Student: The target is RelE, an addiction module toxin, and the shown sequence may be one domain of it: MILQQTKAFRRDSSKLKLSDKYFTKLIEYLYLLSQNKPLPPEARDHALIGDWADFRECHISSDVLLIYQMVDVNVVKLVRIGSHSQLFK
The binder is an 80-residue minibinder, and it starts as: RAARRARAFAEALARGRGVRPGEVSDEAIAESVEIIEFLLEVMKLTAKNPEQKRGYEQVKRAYESEEGLTAEALERLLRQ

Computed backbone of the complex, before any changes:
Amino acid sequence: MILQQTKAFRRDSSKLKLSDKYFTKLIEYLYLLSQNKPLPPEARDHALIGDWADFRECHISSDVLLIYQMVDVNVVKLVRIGSHSQLFK
Amino acid sequence: RAARRARAFAEALARGRGVRPGEVSDEAIAESVEIIEFLLEVMKLTAKNPEQKRGYEQVKRAYESEEGLTAEALERLLRQ
Repeated sequence: MILQQTKAFRRDSSKLKLSDKYFTKLIEYLYLLSQNKPLPPEARDHALIGDWADFRECHISSDVLLIYQMVDVNVVKLVRIGSHSQLFK
Repeated sequence: RAARRARAFAEALARGRGVRPGEVSDEAIAESVEIIEFLLEVMKLTAKNPEQKRGYEQVKRAYESEEGLTAEALERLLRQ
């Protein structure tokens, strides 16, 4: 799987402030996604519904969500990262 | 060359799957380039304090070394 990002994700990432634990966890989750491996249970990775039906969400921390999309046969597109209130308004 | 730096990563992944180093495809190596460089970019964007920036530079330095970055080395650098 290759990884891509949206312009919005790049902006979100530039502003994001993570503790060292969750900084490391973010990179670990991206690595696992790149290997087409399941995320650990604490990530609570799941498909979204409604307007977001083609997207998935996982939790980097209790406050920080990663929104991503599986596109084509082997691409993971990172769409947004941030708090629930920042991403869903 | 980016392909040479990523070969160690691709070979380490292949080793975990029982694939011999000489059997690693050009496509697997190219994919490893894309993955490593993407992870480095995200680390650079999200590293905000000196320790996080040092972590970014450690992974980057391993990737740029003659040995290259292996998957095991990346996992070790990400371990808390």
Nothing here is measured: the structures are computed, and each change is judged by how favorably a structure prediction model rates the resulting interface.

Student: The first mutant has four swaps: E34→Y, M43→W, L45→F and Q80→L. In the starting binder, E34 rests against the target's I2, M43 against its F23 and I27, and L45 against its R10 and S13, while Q80 has no steady contact. Would this set disrupt binding to the target?

Tutor: Yes, binding is predicted to weaken, so the starting design stays the running best. W43 keeps F23 and I27, F45 trades S13 for S14, and L80 gains the target's E28 and Y31, but Y34 loses I2. Nearby, E41 also loses its hydrogen bond to the target's Q5. The bulkier aromatics may fit poorly, though four swaps at once hide which one matters.

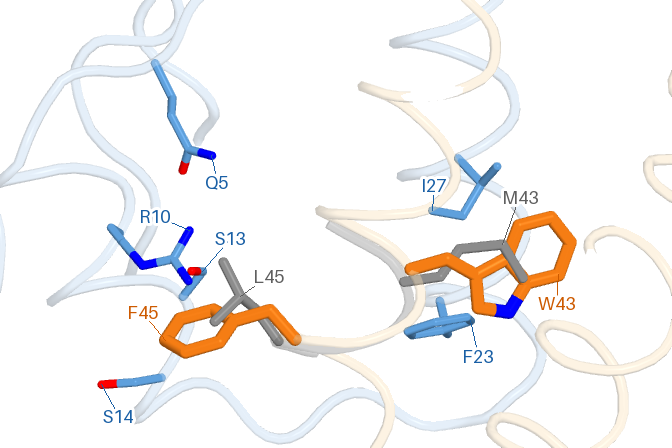
L45→F and M43→W with the target's Q5, R10, S13, S14, F23 and I27; old side chains are gray, new ones orange and target residues blue. Dashes in these pictures mark polar contacts in a single prediction; the text goes by what most predictions agree on, which may be fewer bonds.

Student: Next come F38→R, L39→F, N49→D and Q80→N. F38 nestles among the target's L3, Q4, Q5 and L78, L39 meets its L30 and Y31, N49 hydrogen-bonds to its D20, and Q80 is still idle. Does this mutant impair binding?

Tutor: Yes, severely, by the model's estimate, and the running best is unchanged. The model can't settle on a pose, so there are no new contacts to read. One plausible culprit is R38, which puts a charge where a greasy ring sat beside L3 and L78, but the set doesn't isolate it.

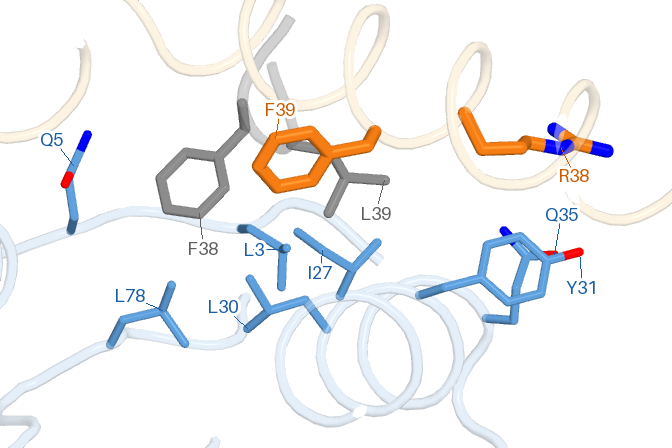
L39→F and F38→R with the target's L3, Q5, I27, L30, Y31, Q35 and L78.

Student: Now R17→E, E31→N, I35→T and L45→F. R17 only grazes the target's Q35. E31 touches M1 and hydrogen-bonds to its backbone, I35 lies on S34, and L45 covers R10 and S13. What's this likely to do to binding?

Tutor: Likely diminish it, so this mutant isn't carried forward. E17 and N31 have no steady contact with the target, T35 just skims M1, S34 and Q35, and F45 keeps R10 but not S13. Hydrogen bonds from the binder's E41 to Q5 and K48 to the backbone of S13 vanish too. Asparagine is shorter than glutamate and uncharged, which may be why the M1 contact goes, but the overall drop can't be pinned on one swap.

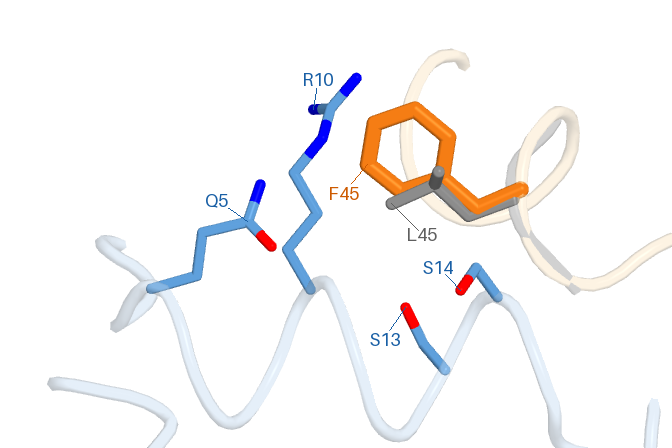
L45→F with the target's Q5, R10, S13 and S14.

Student: The next mutant combines E31→K, F38→W, T46→F and A62→L. E31 holds M1 and F38 its patch around L3 and L78, as before; T46 sits on the target's S13 and F23, and A62 touches nothing on the target. Is this a neutral change as far as binding goes?

Tutor: No, it's predicted to be strongly detrimental, and the running best stands. Yet some contacts multiply: W38 reaches L3, L30, S34, V76 and L78, and F46 reaches F9, S13, L18, F23, L26 and I81, all on the target. K31 merely brushes M1, and L62 remains idle. Meanwhile the binder's K48 loses its hydrogen bonds to the backbones of S14 and L16. Perhaps the larger side chains push neighbors out of place; either way, more contact isn't automatically better.

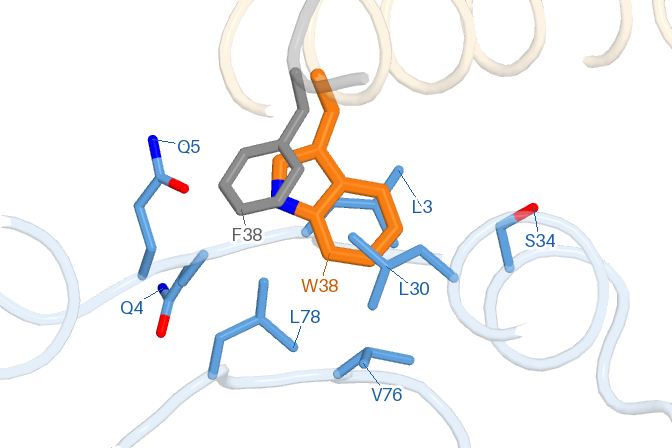
F38→W with the target's L3, Q4, Q5, L30, S34, V76 and L78.

Student: Then R17→N, I35→M, A47→W and L74→F. R17 grazes Q35, I35 covers S34, A47 touches F23, and L74 lies against Y31, all on the target. I'm worried this set might wreck binding. Should I be?

Tutor: Yes, binding is predicted to worsen, though not collapse, and the running best stays put. W47 still meets F23 and F74 still meets Y31, while M35 moves from S34 to Y31 and N17 has no steady contact. Those contacts don't really explain the loss, and nothing singles out one swap.

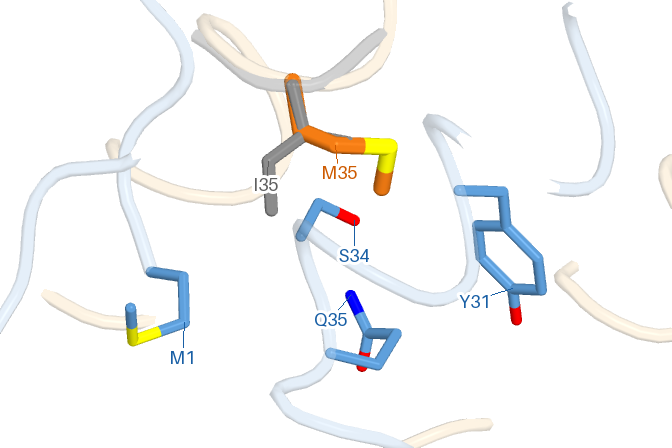
I35→M with the target's M1, Y31, S34 and Q35.

Student: Here's a single swap: E31→F. E31 touches the target's M1 and hydrogen-bonds to its backbone. Does binding rise?

Tutor: No, it's predicted to fall, so E31 remains in the running best. F31 rests against both M1 and I2, but the hydrogen bond is gone. Phenylalanine's side chain can't form one, and the extra greasy contact apparently doesn't compensate.

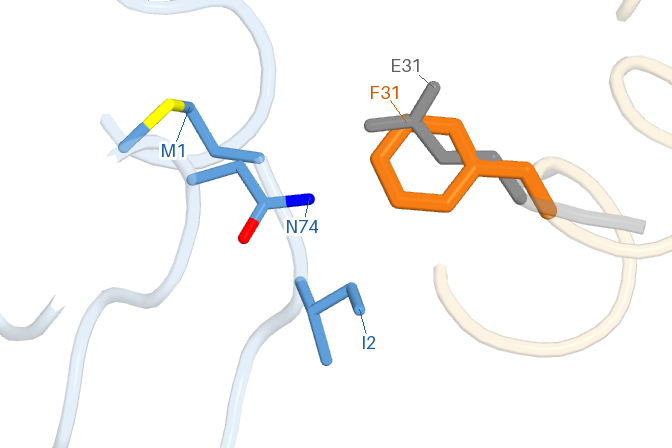
E31→F with the target's M1, I2 and N74.

Student: Now R17→Q, F38→N, E41→S and Q80→H. R17 skims Q35, F38 fills its spot by L3, Q4, Q5 and L78, and E41 hydrogen-bonds to Q5 and forms a salt bridge with the target's R10. Q80 is idle. Would this disrupt binding?

Tutor: Yes, drastically, according to the prediction, and the running best doesn't change. Again no trustworthy pose emerges, so new contacts can't be described. A likely factor is the loss of chemistry that suited the site: N38 is polar where a greasy ring sat, and S41 has no charge to offer R10. Their shares can't be separated.

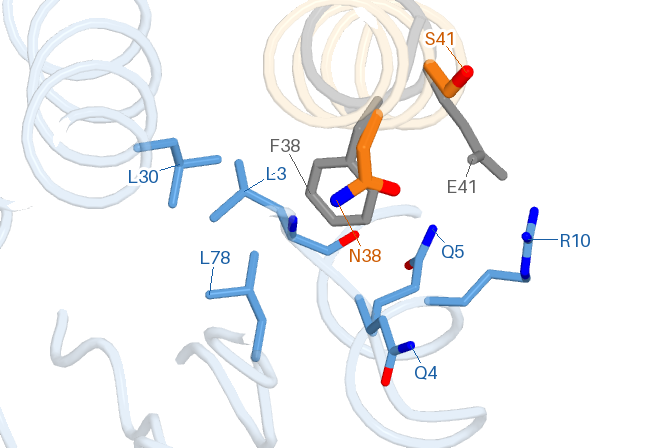
F38→N and E41→S, laid onto the earlier design's pose, with the target's L3, Q4, Q5, R10, L30 and L78.

Student: Next, E34→R, K48→R, Q52→R and A71→Y. E34 meets I2. K48 touches K17 and hydrogen-bonds to the backbones of S13, S14 and L16. Q52 hydrogen-bonds to D20 and to the backbone of L18 and rests on F23, while A71 grazes Y31. Does this impair binding to the target?

Tutor: Yes, and by a large margin in the model, so the running best is kept. R52 gains a salt bridge with D20 and keeps the backbone of L18 and F23, and Y71 settles on Y31. But R34 loses I2, R48 holds only the backbone of S14, and the binder's A47 and N49 lose F23 and D20. The new salt bridge seems too little to offset those losses, though the set can't say which swap starts them.

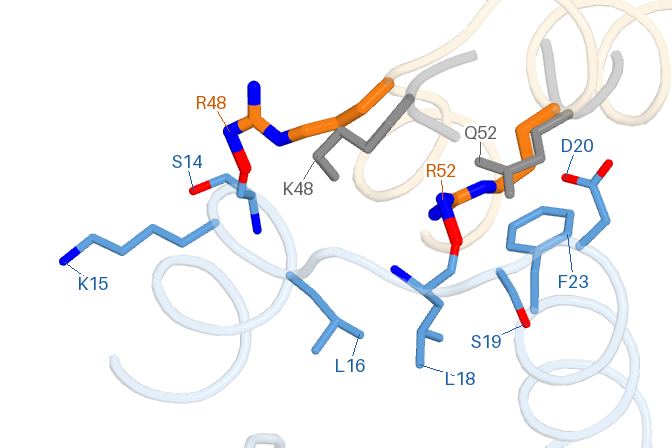
Q52→R and K48→R with the target's S14, K15, L16, L18, S19, D20 and F23.

Student: Another single swap: G55→I, at a helix 3 position with no steady contact to the target. What's it likely to do to binding?

Tutor: Likely enhance it, so I55 enters the running best. It now rests against the target's F23, even though E41 loses its hydrogen bond to Q5. Glycine has no side chain to offer, whereas isoleucine brings a greasy one to an aromatic neighbor, which probably accounts for the gain.

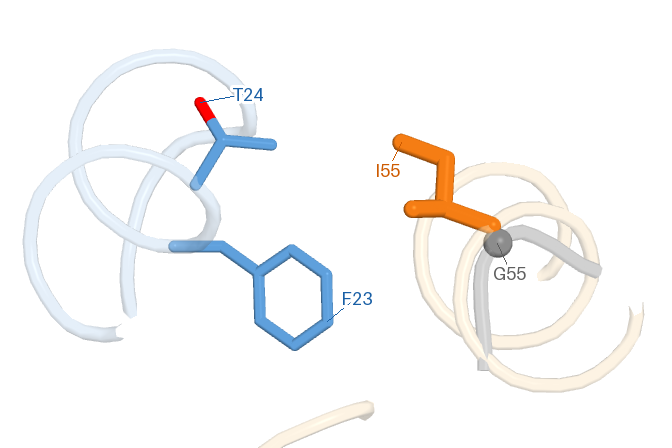
G55→I with the target's F23 and T24.

Student: With I55 in place, consider A3→S, A62→L, Y63→F and L69→F. None of the four old residues has a steady contact with the target. Is that a neutral change?

Tutor: No, it's predicted to be detrimental, and the running best stays as it is. None of the new residues contacts the target either. Elsewhere, L39 gains Y31, E41 regains its hydrogen bond to Q5, and I55 adds T24, so the contacts point the wrong way to explain the drop. The cause may lie inside the binder, but that's unresolved.

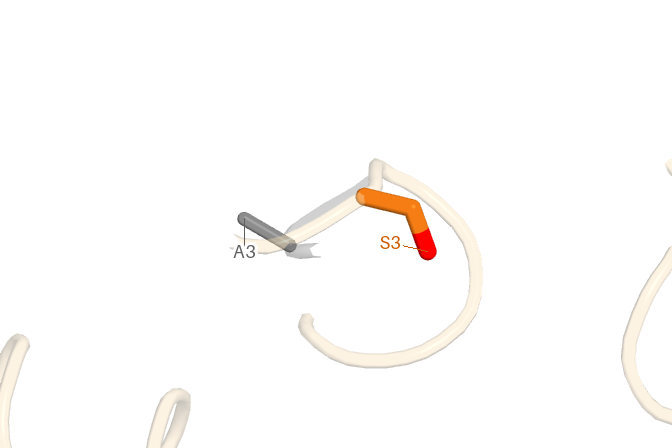
A3→S, with no target residue close enough to be drawn.

Student: Now F38→V alone. F38 still covers the target's L3, Q4, Q5 and L78. Should I worry that it wrecks binding?

Tutor: No, it seems to leave binding about where it was, and with no predicted gain the running best keeps F38. V38 holds on to L3 and Q5. Nearby, E31 adds I2, I35 adds M1 and L39 adds L3, while E51 loses D20 and L74 loses Y31. Valine is smaller but still greasy, which may be why the site tolerates it.

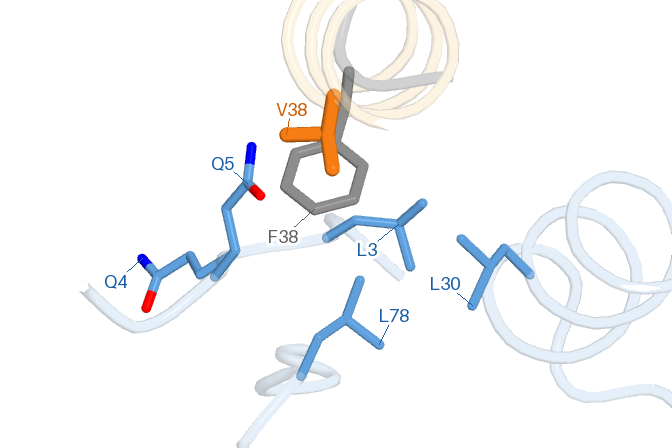
F38→V with the target's L3, Q4, Q5, L30 and L78.

Student: Then L13→M, V42→Q, A47→G and L78→F. L13 meets Y31 and Q35, V42 sits against I27 and L30, and A47 touches F23. L78 contacts T24, I27 and E28, and its own backbone hydrogen-bonds to T24. Does binding rise?

Tutor: No, it's predicted to fall steeply, and the running best is untouched. The model finds no pose it trusts, so the new contacts are unknown. One possible contributor is G47, which has no side chain to set against F23, but the other three swaps may matter as much.

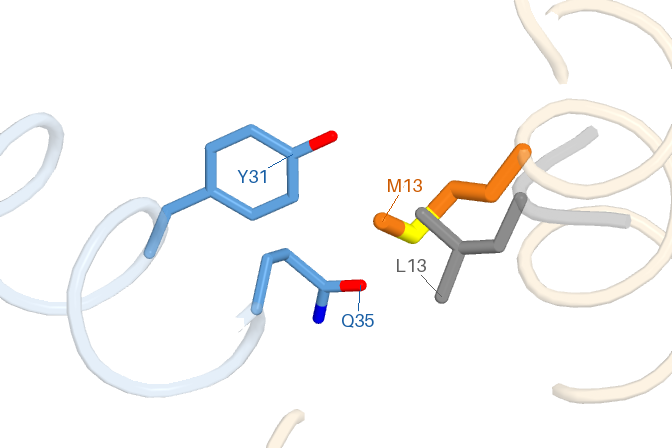
L13→M, laid onto the earlier design's pose, with the target's Y31 and Q35.

Student: The next mutant has L39→A, E41→P, A47→S and A71→R. L39 rests on the target's L30, E41 pairs with R10 in a salt bridge, A47 touches F23, and A71 skims Y31. Would this disrupt binding?

Tutor: Yes, very badly, as predicted, so nothing is carried forward. Once more there's no reliable pose to inspect. P41 is a strong suspect, since proline fits poorly within a helix and also removes the charge facing R10. Still, the set doesn't prove it.

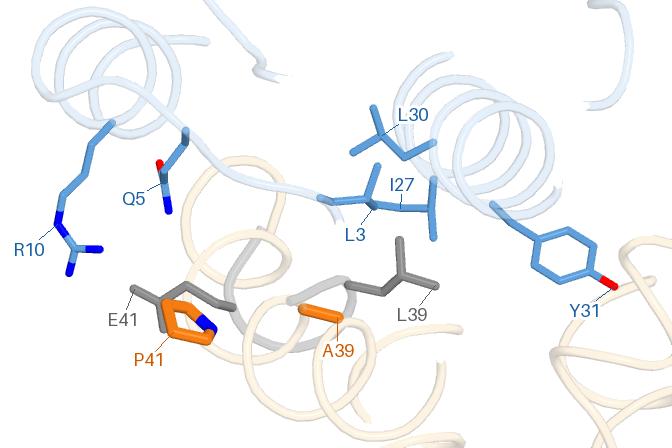
L39→A and E41→P, laid onto the earlier design's pose, with the target's L3, Q5, R10, I27, L30 and Y31.

Student: What about Q52→M by itself? Q52 hydrogen-bonds to D20 and to the backbone of L18, and it rests on F23. Does the swap impair binding?

Tutor: Yes, severely in the prediction, and the running best keeps Q52. The pose is lost altogether. Methionine is flexible and greasy, so it might still suit F23, but it can't replace glutamine's hydrogen bonds. With only one swap made, the loss does trace to this position.

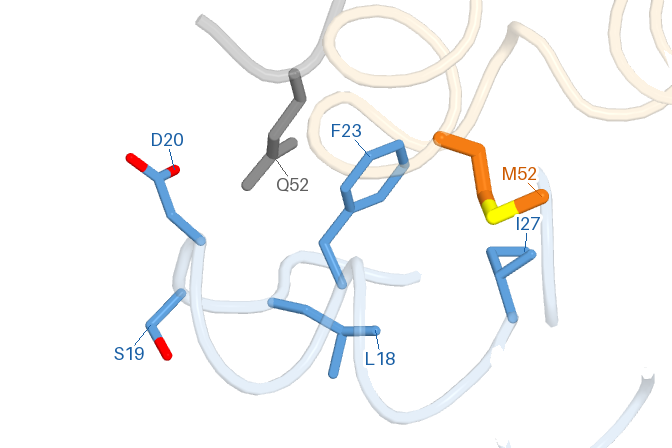
Q52→M, laid onto the earlier design's pose, with the target's L18, S19, D20, F23 and I27.

Student: Now L13→V, G16→Q, G22→S and N49→T. L13 touches Y31 and Q35, N49 hydrogen-bonds to D20, and neither glycine has a steady contact. What's the likely effect on binding?

Tutor: Likely an improvement, so all four swaps join the running best. V13 keeps Q35 but not Y31, Q16 lightly meets Y31 and K37, and S22 stays clear of the target. T49 keeps the hydrogen bond to D20, as its hydroxyl allows, and the binder's Q52 now also rests on D20. The gain belongs to the set; no one swap can claim it.

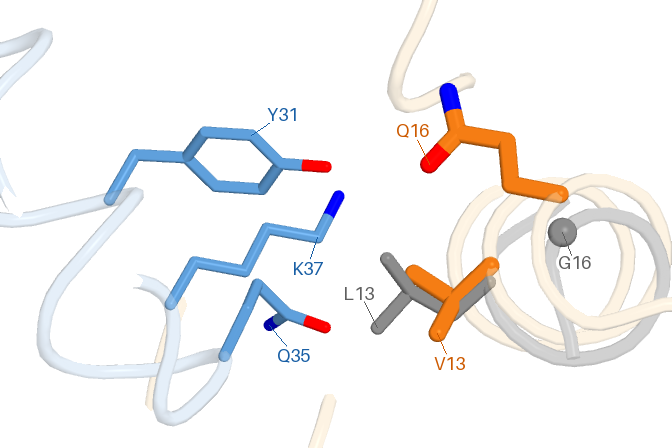
L13→V and G16→Q with the target's Y31, Q35 and K37.

Student: From that new running best, take L74→K alone. L74 lies against the target's Y31. Is this neutral?

Tutor: No, it's predicted to be highly detrimental, so L74 stays. K74 has no steady contact, and the damage spreads: the binder's F9 loses Y31, while V13 and R17 both lose Q35. L39 does pick up Y31. A charged lysine is probably a poor substitute for a greasy leucine beside that aromatic ring.

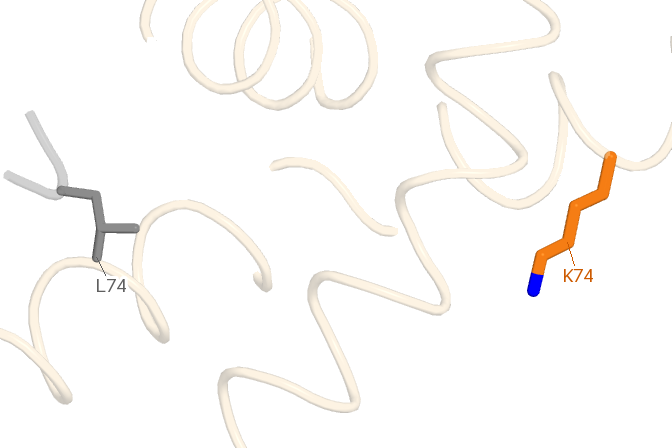
L74→K, with the old binder laid onto the new pose and no target residue close enough to be drawn.

Student: And K44→R, where K44 has no steady contact with the target? Should I worry about that one?

Tutor: No, binding looks essentially unchanged in the model, and the running best keeps K44. R44 ends up near the target's R10, a pairing of like charges, while A71 gains Y31. Lysine and arginine are both positive, so the swap changes little chemically.

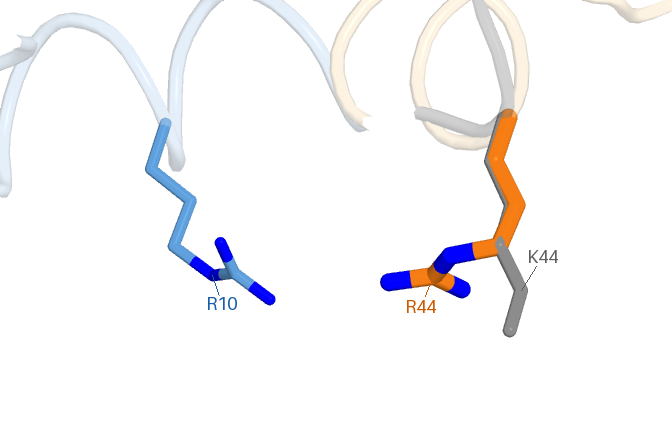
K44→R with the target's R10.

Student: This mutant brings A3→F, A12→S, F38→V and V42→T. A3 and A12 have no steady contact, F38 covers L3, Q4, Q5 and L78, and V42 sits against I27 and L30. Does binding rise?

Tutor: Yes, it's predicted to rise, and all four swaps are carried forward. V38 keeps L3 and Q5. T42 keeps I27 and L30, adds the target's F9 and hydrogen-bonds to Q5, while F3 and S12 remain without contact. L39 gains L3, and E41 trades its salt bridge with R10 for contact with Q5. Threonine can offer both a methyl and a hydroxyl, which may help at 42. F38→V looked flat by itself earlier, but this set doesn't separate the other three.

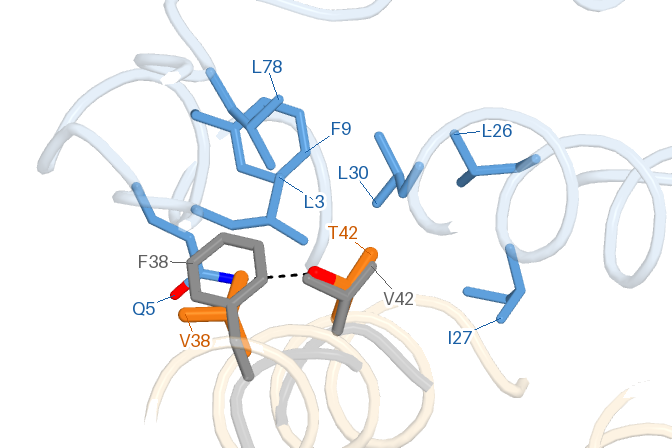
V42→T and F38→V with the target's L3, Q5, F9, L26, I27, L30 and L78.

Student: So which design finishes on top?

Tutor: This last one, predicted to bind far better than the start. It carries A3→F, A12→S, L13→V, G16→Q, G22→S, F38→V, V42→T, N49→T and G55→I: RAFRRARAFAESVARQRGVRPSEVSDEAIAESVEIIEVLLETMKLTAKTPEQKRIYEQVKRAYESEEGLTAEALERLLRQ

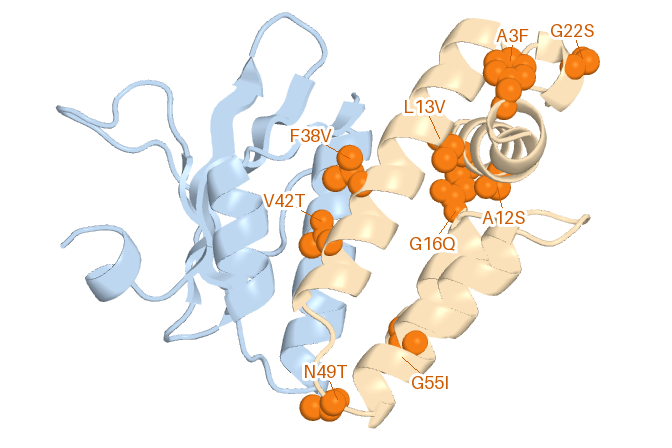
The whole final complex, with the target pale blue, the binder pale orange, and the side chains that differ from the start as orange spheres.

Student: What does this target want from a binder, then?

Tutor: The predictions favor a mostly greasy helix 2 with polar anchors around it. Positions 39, 42 and 43 face the target's I27, L30, F23 and L3. At 42, valine and threonine both work, while glutamine appears only in a failed set. At 38, phenylalanine and valine score alike, whereas arginine, asparagine and tryptophan all sit in sets that fall sharply.

The clearest anchor is Q52, which reaches D20 and the backbone of L18: methionine alone ruins the prediction, and arginine does badly in company. E31 should stay glutamate for the backbone of M1, since phenylalanine alone costs binding. K48 holds the backbones of S13, S14 and L16, and position 49 can hold D20 with asparagine or threonine.

For greasy support, keep leucine at 74 against Y31, because lysine there is very costly, and isoleucine at 55 against F23. Avoid charge in greasy spots and proline at 41, though that last warning comes from a mixed set. Be wary of adding bulk just to gain contacts: phenylalanine at 45 appears in two losing sets, and the contact-rich mutant with W38 and F46 does far worse.